Interviewer: How do you get a nanobody to grip a surface where greasy side chains lie among charges and exposed backbone? That is the problem at this site on the archaeal large ribosomal subunit protein uL23.

The target sequence is: MKNYDVLINPLTTEKSVRLMETENKLTFIVAKNASKKMIKDAAETLFSLKVKKVNTHNNLGKKIAVVTLHPDFNAMDVATKLGII

The starting nanobody is: QVQLVESGGGLVQPGGRLRLSCAASGFTLMILIMQWYRQSPGTERELVAAITIRRGITDYGDSVKGRFTISRDNAKTTVYLEMNSLKPEDTATYYCSARVFSREYWGRGTQVTVSS

Predicted complex (target, then binder):
């Protein structure tokens, strides 16, 4: 699976934005068969950032990844540059 | 409305060079990767070159390594394909694609013909 097939869409719900502001986290819908390592590698390669950890869960048949950024990176700044917000 | 416009194709002699351009417009989310594909009649579309927009990481098809170079213009959402030492086997329609997360958008293509 190639990096650009891993990250499907960003989430911009109120909860996702609060996670950006308070916990330095970005939230994505990801491919169902994507591992945490694949998600970390994709985000680091495509967004030019460092990932501290990845948590995943399923919601309404979709796999959701919550990506915690390394402290050197600010989730709100990254989201702005990506056009998410 | 999102748009990809290729230009720079044409007829060139073997050993010649061409520069293809692909200009992207109308995208609200950041384009993550831009790619060049090519297709000859009766064949499947093949990857020629790819570049990640933020990091500039490139990848090339085996048949074009060392001859083709993909690059990007940071001020414009435009990618280029520099094609050197062209061979008749490079004759194809060249398509630009852009990936916005997992969504893929395609241009109409530009013809490159390498012939004496």
């Amino acid at each position: 699976m190639k990096n650009y097939d891993v990250l499907i869409n960003p989430l911009t719900t109120e909860k996702s934005v609060r996670l950006m502001e308070t916990e330095n986290k970005l939230t994505f819908i990801v491919a169902k068969n994507a591992s945490k390592k694949m998600i970390k590698d994709a985000a680091e390669t495509l967004f030019s950032l460092k990932v501290k950890k990845v948590n995943t869960h399923n919601n309404l048949g979709k796999k959701i990844a919550v990506v915690t950024l390394h402290p050197d990176f600010n989730a709100m700044d990254v989201a702005t540059k990506l056009g998410i917000i | 409305q999102v748009q990809l416009v290729e230009s720079g194709g044409g007829l060139v002699q073997p050993g010649g060079r061409l520069r293809l351009s692909c200009a992207a417009s109308g995208f609200t989310l950041m384009i993550l990767i831009m790619q060049w594909y090519r297709q000859s009649p009766g064949t499947e579309r093949e990857l020629v070159a790819a570049i990640t927009i933020r990091r500039g990481i490139t990848d090339y098809g085996d048949s074009v390594k060392g001859r083709f170079t993909i690059s990007r213009d940071n001020a414009k959402t435009t990618v280029y394909l520099e094609m050197n030492s062209l061979k008749p086997e490079d004759t194809a329609t060249y398509y630009c694609s852009a990936r916005v997360f997992s969504r893929e958008y395609w241009g109409r293509g530009t013809q490159v013909t390498v012939s004496s």

Designer: The nanobody has to cover the nonpolar parts without stranding polar groups. The target's helices offer Tyr4, Leu46, Phe47 and Leu82, along with charged Asp5 and Lys81, and its strands add Ile8, Pro10 and Phe28. Numbering runs sequentially along each chain, with no antibody scheme. Every structure and binding outcome here is a prediction, with no measured affinity behind it.

Interviewer: The starting nanobody is the incumbent, the design to beat. What happens with Leu32Gly in CDR1 and Arg99Tyr in CDR3?

Designer: Predicted affinity falls, and the complex cannot be placed reliably. Leu32 rests against the target's Leu46 and Phe47, while Arg99 lies on its Tyr4 and forms a salt bridge with its Asp5. Glycine has no side chain to pack and tyrosine no positive charge, so either could be responsible.

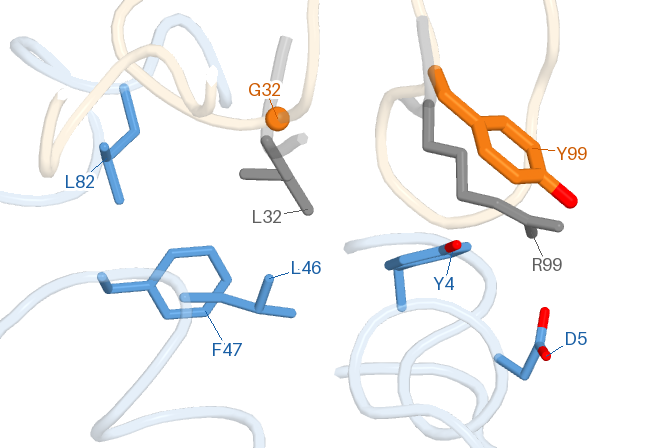
Arg99Tyr and Leu32Gly near target Tyr4, Asp5, Leu46 and Phe47, with old side chains gray, new ones orange and target residues blue. Here and below, any dashes link polar atoms that lie close in one sampled model; the text counts only contacts that most of the models share.

Interviewer: How about Thr52Asp in CDR2 with Phe101Tyr in CDR3?

Designer: That is a poorer predicted binder, with no dependable pose. Thr52 only grazes the target's Thr45 and Leu46, whereas Phe101 nestles among its Leu7, Ile8, Asn9, Pro10, Phe28 and Phe47. A new charge or hydroxyl may be costly near such nonpolar surfaces, but I cannot separate the two.

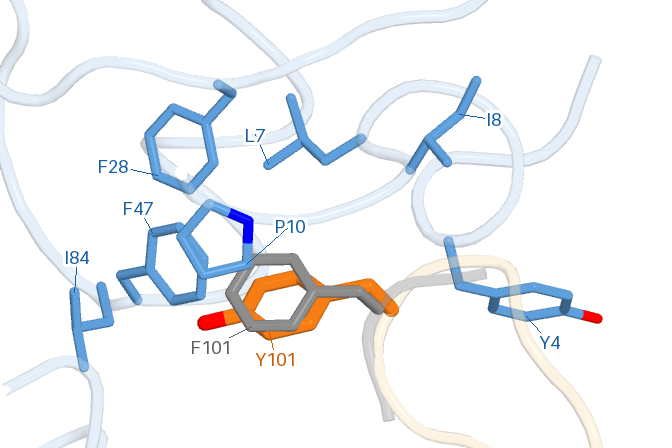
Phe101Tyr with target Leu7, Ile8, Pro10, Phe28 and Phe47.

Interviewer: And Arg55Tyr in CDR2 together with Arg99Tyr?

Designer: The pair is predicted to impair binding, and the placement is again uncertain. Arg55 lies against the target's Thr45 and Ser48. Both designs containing Tyr99 give up the charge that pairs with the target's Asp5, which makes it a suspect, though Tyr55 could contribute.

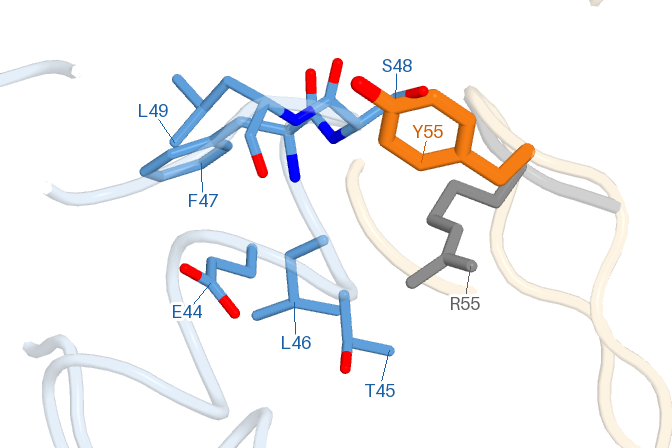
Arg55Tyr, laid onto the earlier design's pose, near target Thr45, Phe47 and Ser48.

Interviewer: What if Phe101Tyr is paired with Ser102Pro?

Designer: The modelled interaction gets weaker, and no convincing arrangement emerges. Ser102 makes backbone hydrogen bonds with the target's Leu7 and Ile8. Proline lacks a backbone NH and restricts the loop's shape, while Tyr101 would bring a hydroxyl into a greasy pocket. Either might unseat CDR3.

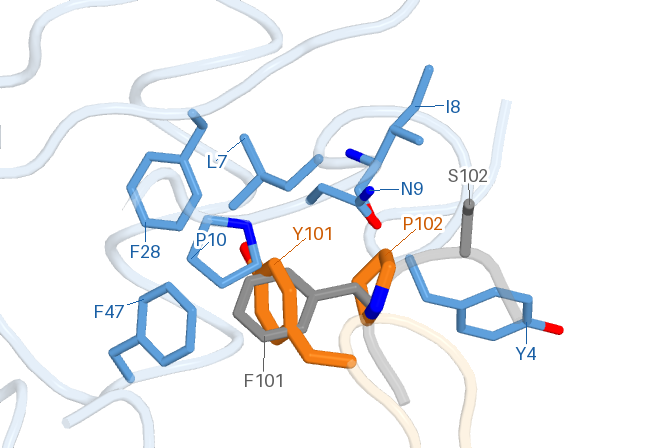
Phe101Tyr and Ser102Pro beside target Leu7, Ile8, Pro10 and Phe28.

Interviewer: What do Met30Gln and Ile33Val do in CDR1?

Designer: Predicted binding is improved, and this design becomes the incumbent. Gln30 keeps methionine's packing and backbone hydrogen bond with the target's Leu82. The smaller Val33 stays on the target's Tyr4 but no longer reaches its Leu46. These contacts do not explain the gain, and neither mutation can claim it alone.

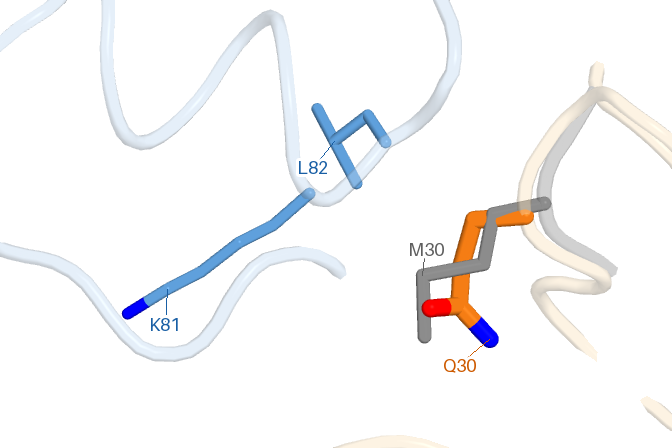
Met30Gln next to target Lys81 and Leu82.

Interviewer: What about Arg54Met by itself, in CDR2?

Designer: Predicted affinity rises sharply, so Met54 joins Gln30 and Val33 in the incumbent. Arg54 packs on the target's Phe47 and hydrogen-bonds to its backbone, but in the starting model it also sits near the like charge of target Lys81. Methionine gives up the hydrogen bond and packs on both Phe47 and Leu82. The binder's Arg55 also shifts from target Ser48 to Phe47. I infer that a long, neutral chain covers this patch while avoiding repulsion.

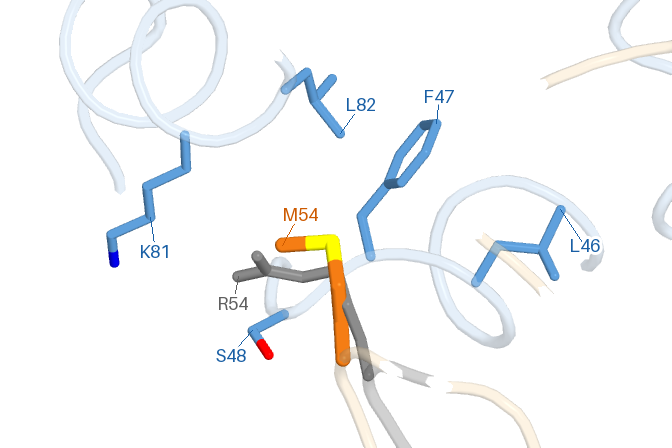
Arg54Met among target Phe47, Lys81 and Leu82.

Interviewer: Does the isomer swap Leu32Ile matter?

Designer: It makes a much poorer predicted binder. Ile32 still touches the target's Leu46 and Phe47, but other contacts move. The binder's Arg55 returns from Phe47 to Ser48, and its Ser102 loses a hydrogen bond to the backbone of target Ile8. Its Met54 gains target Lys81, and its Asp59 forms a salt bridge with target Lys2. Branching nearer the backbone may shift the fit, though the contacts hardly explain so large a drop.

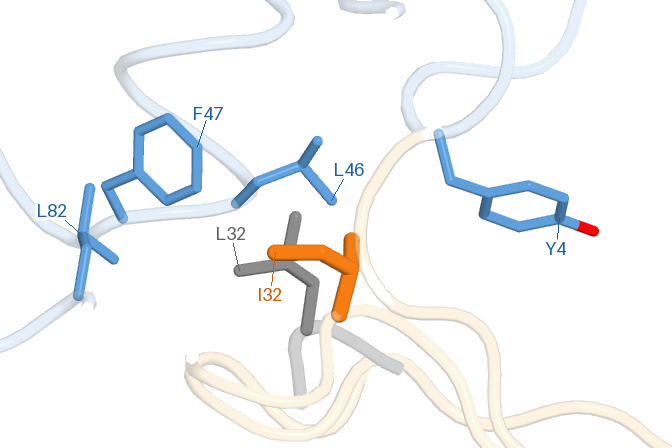
Leu32Ile against target Leu46 and Phe47.

Interviewer: And Thr52Ser?

Designer: Predicted binding is reduced. Threonine brushes the target's Thr45 and Leu46, while serine, a methyl group smaller, makes no lasting contact. The binder's Arg55 again trades target Phe47 for Ser48. That methyl may fill a small space or steady the loop.

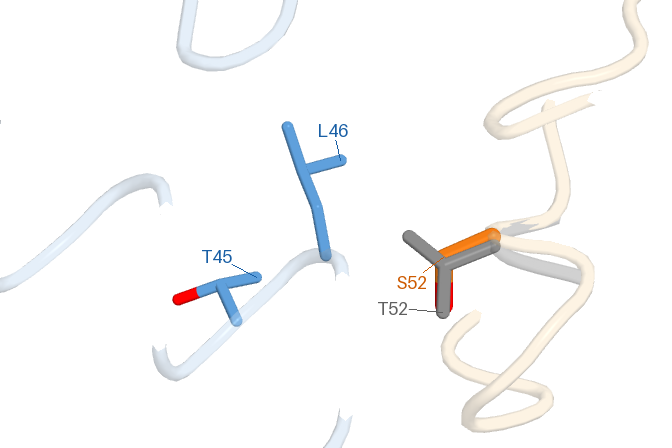
Thr52Ser near target Thr45 and Leu46.

Interviewer: How does Val33Pro fare with Ser102Tyr?

Designer: The modelled interaction gets far weaker, with no trustworthy pose. In the incumbent, Val33 packs on the target's Tyr4, and Ser102 lies against its Ile8 and hydrogen-bonds to that residue's backbone. Proline could distort CDR1, or tyrosine could be too bulky beside the strand.

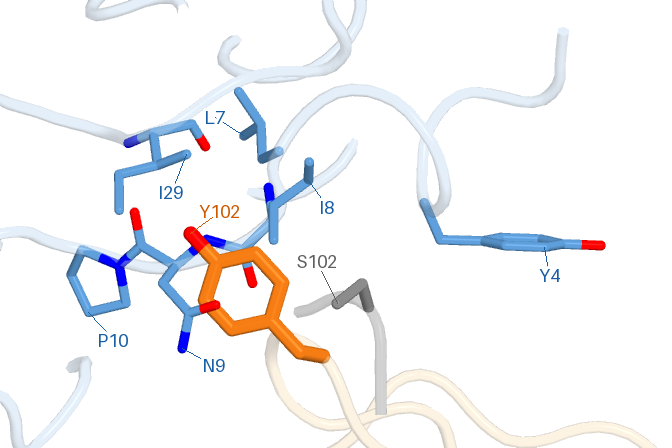
Ser102Tyr, laid onto the earlier design's pose, beside target Tyr4, Leu7 and Ile8.

Interviewer: What comes of Leu32Val with Arg99Ser?

Designer: Predicted affinity falls steeply. Val32 keeps the target's Leu46 but loses its Phe47. Ser99 has no salt bridge to the target's Asp5 and scarcely reaches its Tyr4. The binder's Met54 picks up target Lys81, but both shortened side chains leave gaps, and each may contribute to the loss.

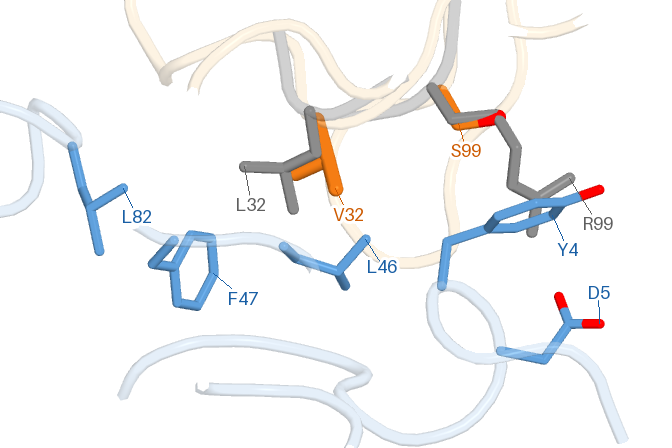
Leu32Val and Arg99Ser with target Tyr4, Asp5, Leu46 and Phe47.

Interviewer: And Arg55Gly with Ser102Val?

Designer: This is a better predicted binder, and both mutations pass into the incumbent. Arg55 packs on the target's Thr45 and Phe47 and hydrogen-bonds to the backbone of its Glu44, whereas glycine just skims its Ser48. Val102 loses serine's hydrogen bonds to target Ile8 but packs on both Ile8 and Asp5. Valine may supply useful nonpolar surface, or glycine may ease the CDR2 turn. Either way, the pair comes out ahead despite shedding hydrogen bonds.

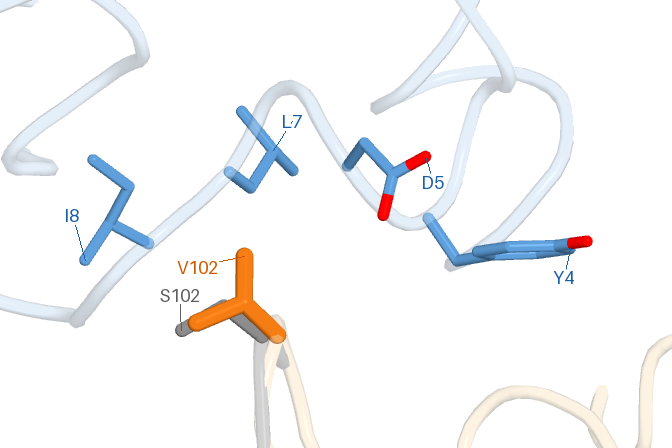
Ser102Val beside target Asp5 and Ile8.

Interviewer: What is the effect of Met54His with Phe101Val?

Designer: They are predicted to impair binding severely, and the docking becomes unreliable. Met54 now spans the target's Phe47, Lys81 and Leu82, and Phe101 sits among its Leu7, Ile8, Pro10, Phe28 and Phe47. Histidine is stiffer and more polar than methionine, and valine is much smaller than phenylalanine, so both patches probably suffer.

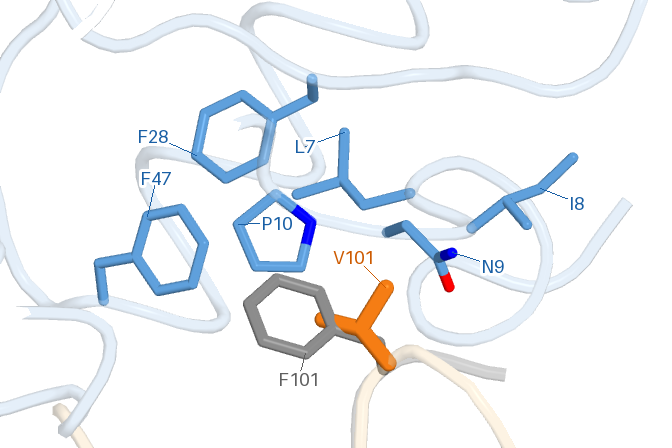
Phe101Val, laid onto the earlier design's pose, among target Leu7, Ile8, Pro10, Phe28 and Phe47.

Interviewer: What about Met54Ala alone?

Designer: Predicted binding is greatly reduced. Alanine still touches the target's Phe47 but cannot reach its Lys81 or Leu82. Since alanine is also uncharged, avoiding repulsion seems insufficient here. Methionine's long nonpolar chain appears to do real work.

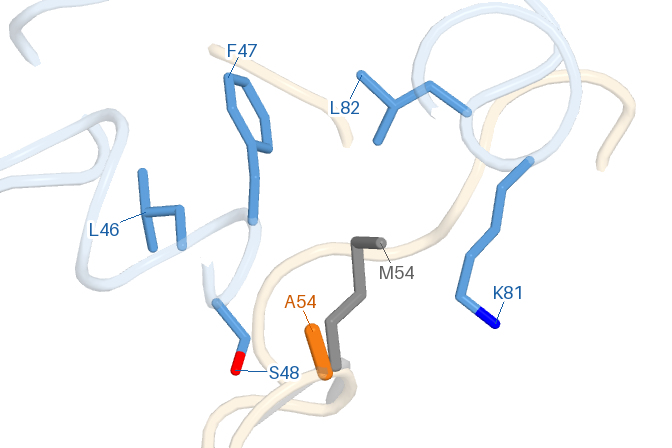
Met54Ala facing target Phe47, Lys81 and Leu82.

Interviewer: And Arg99Ser on its own?

Designer: The modelled interaction gets weaker. The salt bridge to the target's Asp5 disappears, and packing on its Tyr4 dwindles to a graze, which suggests that arginine's reach and charge are useful. The drop is milder than with Leu32Val alongside, hinting that Val32 carries its own cost, although the incumbents differ.

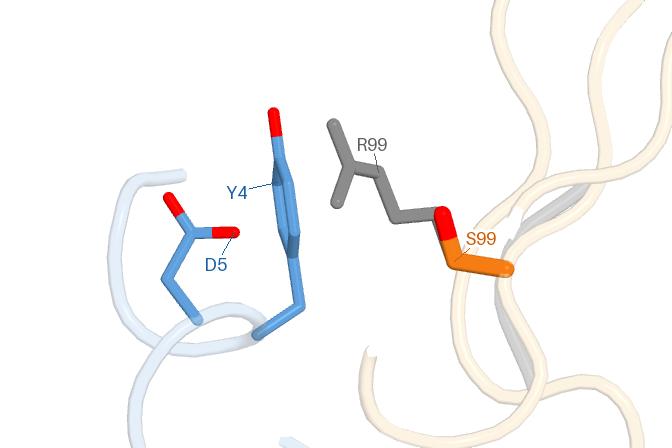
Arg99Ser near target Tyr4 and Asp5.

Interviewer: Where does Ile57His in CDR2, with Phe101Asn, lead?

Designer: To a far poorer predicted binder, with no credible pose. Ile57 has only a glancing contact with the target's Thr45, while Phe101 occupies the hydrophobic pocket around its Pro10 and Phe28. I suspect the small, polar asparagine more, but His57 is not cleared.

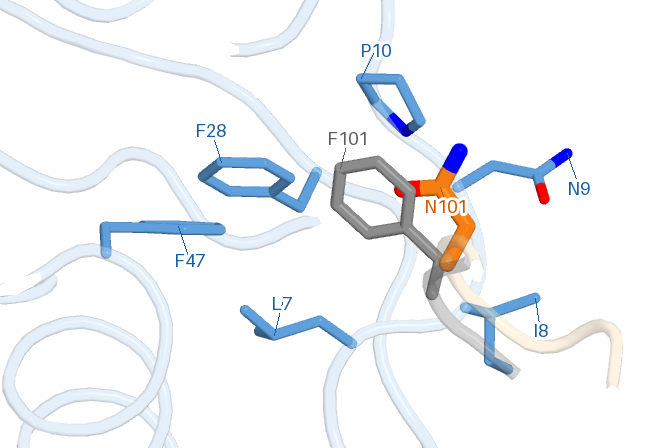
Phe101Asn, laid onto the earlier design's pose, among target Leu7, Ile8, Pro10, Phe28 and Phe47.

Interviewer: What does Thr52Ile do?

Designer: Predicted binding is essentially unchanged, so the incumbent keeps Thr52. Isoleucine turns a light touch on the target's Thr45 and Leu46 into proper packing, without a clear benefit. Set beside serine, this suggests that a branched side chain helps here but extra bulk adds little.

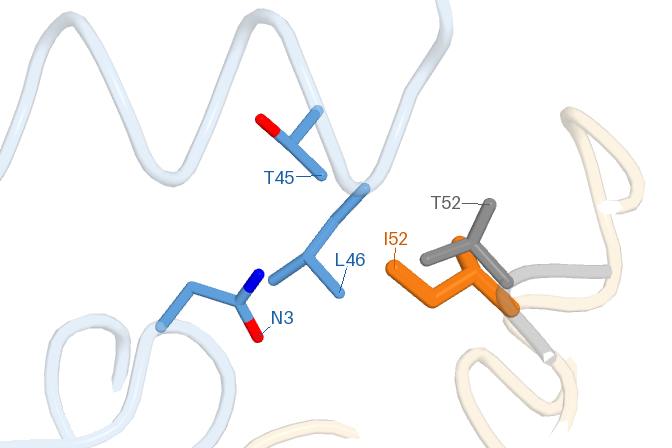
Thr52Ile against target Thr45 and Leu46.

Interviewer: How about Leu32Tyr with Gly55Asn?

Designer: Predicted affinity falls a long way. Tyr32 keeps the target's Phe47 but loses its Leu46, while Asn55 gains a hydrogen bond to the backbone of its Thr45. The binder's Thr52, Asp59 and Phe101 also pick up target Leu46, Lys2 and Asn9, respectively. These additions do not compensate. A poor fit of the ring at 32 is plausible, though losing glycine's flexibility could matter too.

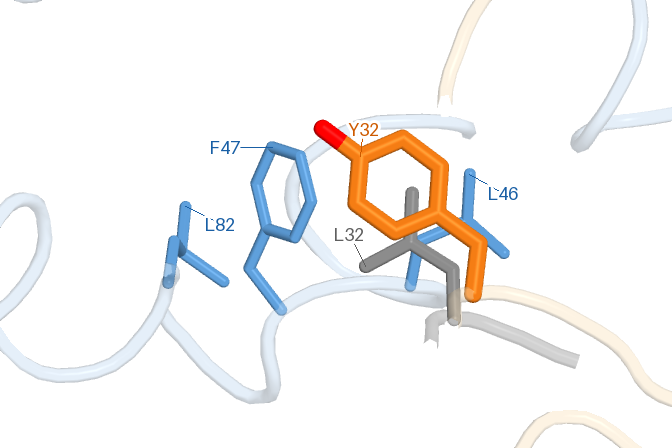
Leu32Tyr with target Leu46, Phe47 and Leu82.

Interviewer: And Ile57Val with Arg99Lys?

Designer: Together they are predicted to impair binding. Val57 loses isoleucine's faint contact with the target's Thr45, while Lys99 keeps both the packing on its Tyr4 and the salt bridge with its Asp5. Arginine's flat guanidinium group may suit that spot better, but the contacts barely change and do not settle the cause.

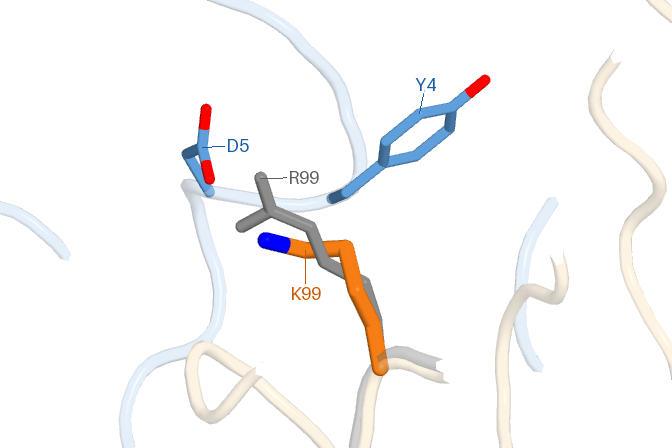
Arg99Lys beside target Tyr4 and Asp5.

Interviewer: Which design comes out best overall?

Designer: The one carrying Met30Gln, Ile33Val, Arg54Met, Arg55Gly and Ser102Val. It is a far better predicted binder than the start, with a confidently modelled interface.

Its sequence is: QVQLVESGGGLVQPGGRLRLSCAASGFTLQILVMQWYRQSPGTERELVAAITIMGGITDYGDSVKGRFTISRDNAKTTVYLEMNSLKPEDTATYYCSARVFVREYWGRGTQVTVSS

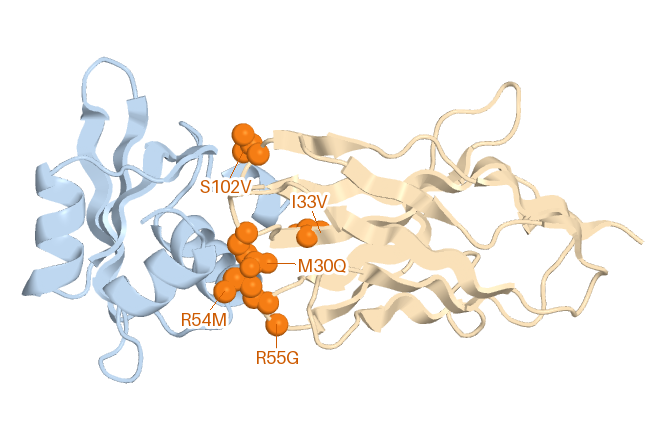
The whole final complex, with the target pale blue, the binder pale orange and side chains that differ from the start as orange spheres.

Interviewer: So what does this target want from a binder?

Designer: The predictions favor well-shaped nonpolar side chains around the target's Phe47. That means leucine at binder position 32, touching Leu46 as well, and a long, neutral methionine at 54, reaching Lys81 and Leu82. They also favor phenylalanine at 101 in the pocket by target Pro10 and Phe28, although it is only ever replaced alongside another mutation. Arginine at 99 supplies the charge for target Asp5 while lying on Tyr4.

Around that core, the binder's Gln30 holds the backbone of target Leu82, its Val33 packs on Tyr4, and its Gln35 hydrogen-bonds to the same tyrosine. Glycine at 55 and valine at 102 are favored as a pair, and position 52 accepts threonine or isoleucine.

The predictions argue against shortening 52, 54 or 99, putting a positive charge at 54, or reshaping 32 even to its isomer. Less certainly, they discourage smaller or more polar residues at 101 and proline at 33 or 102. An added hydrogen bond or salt bridge is no guarantee of better predicted binding when the nonpolar fit changes with it.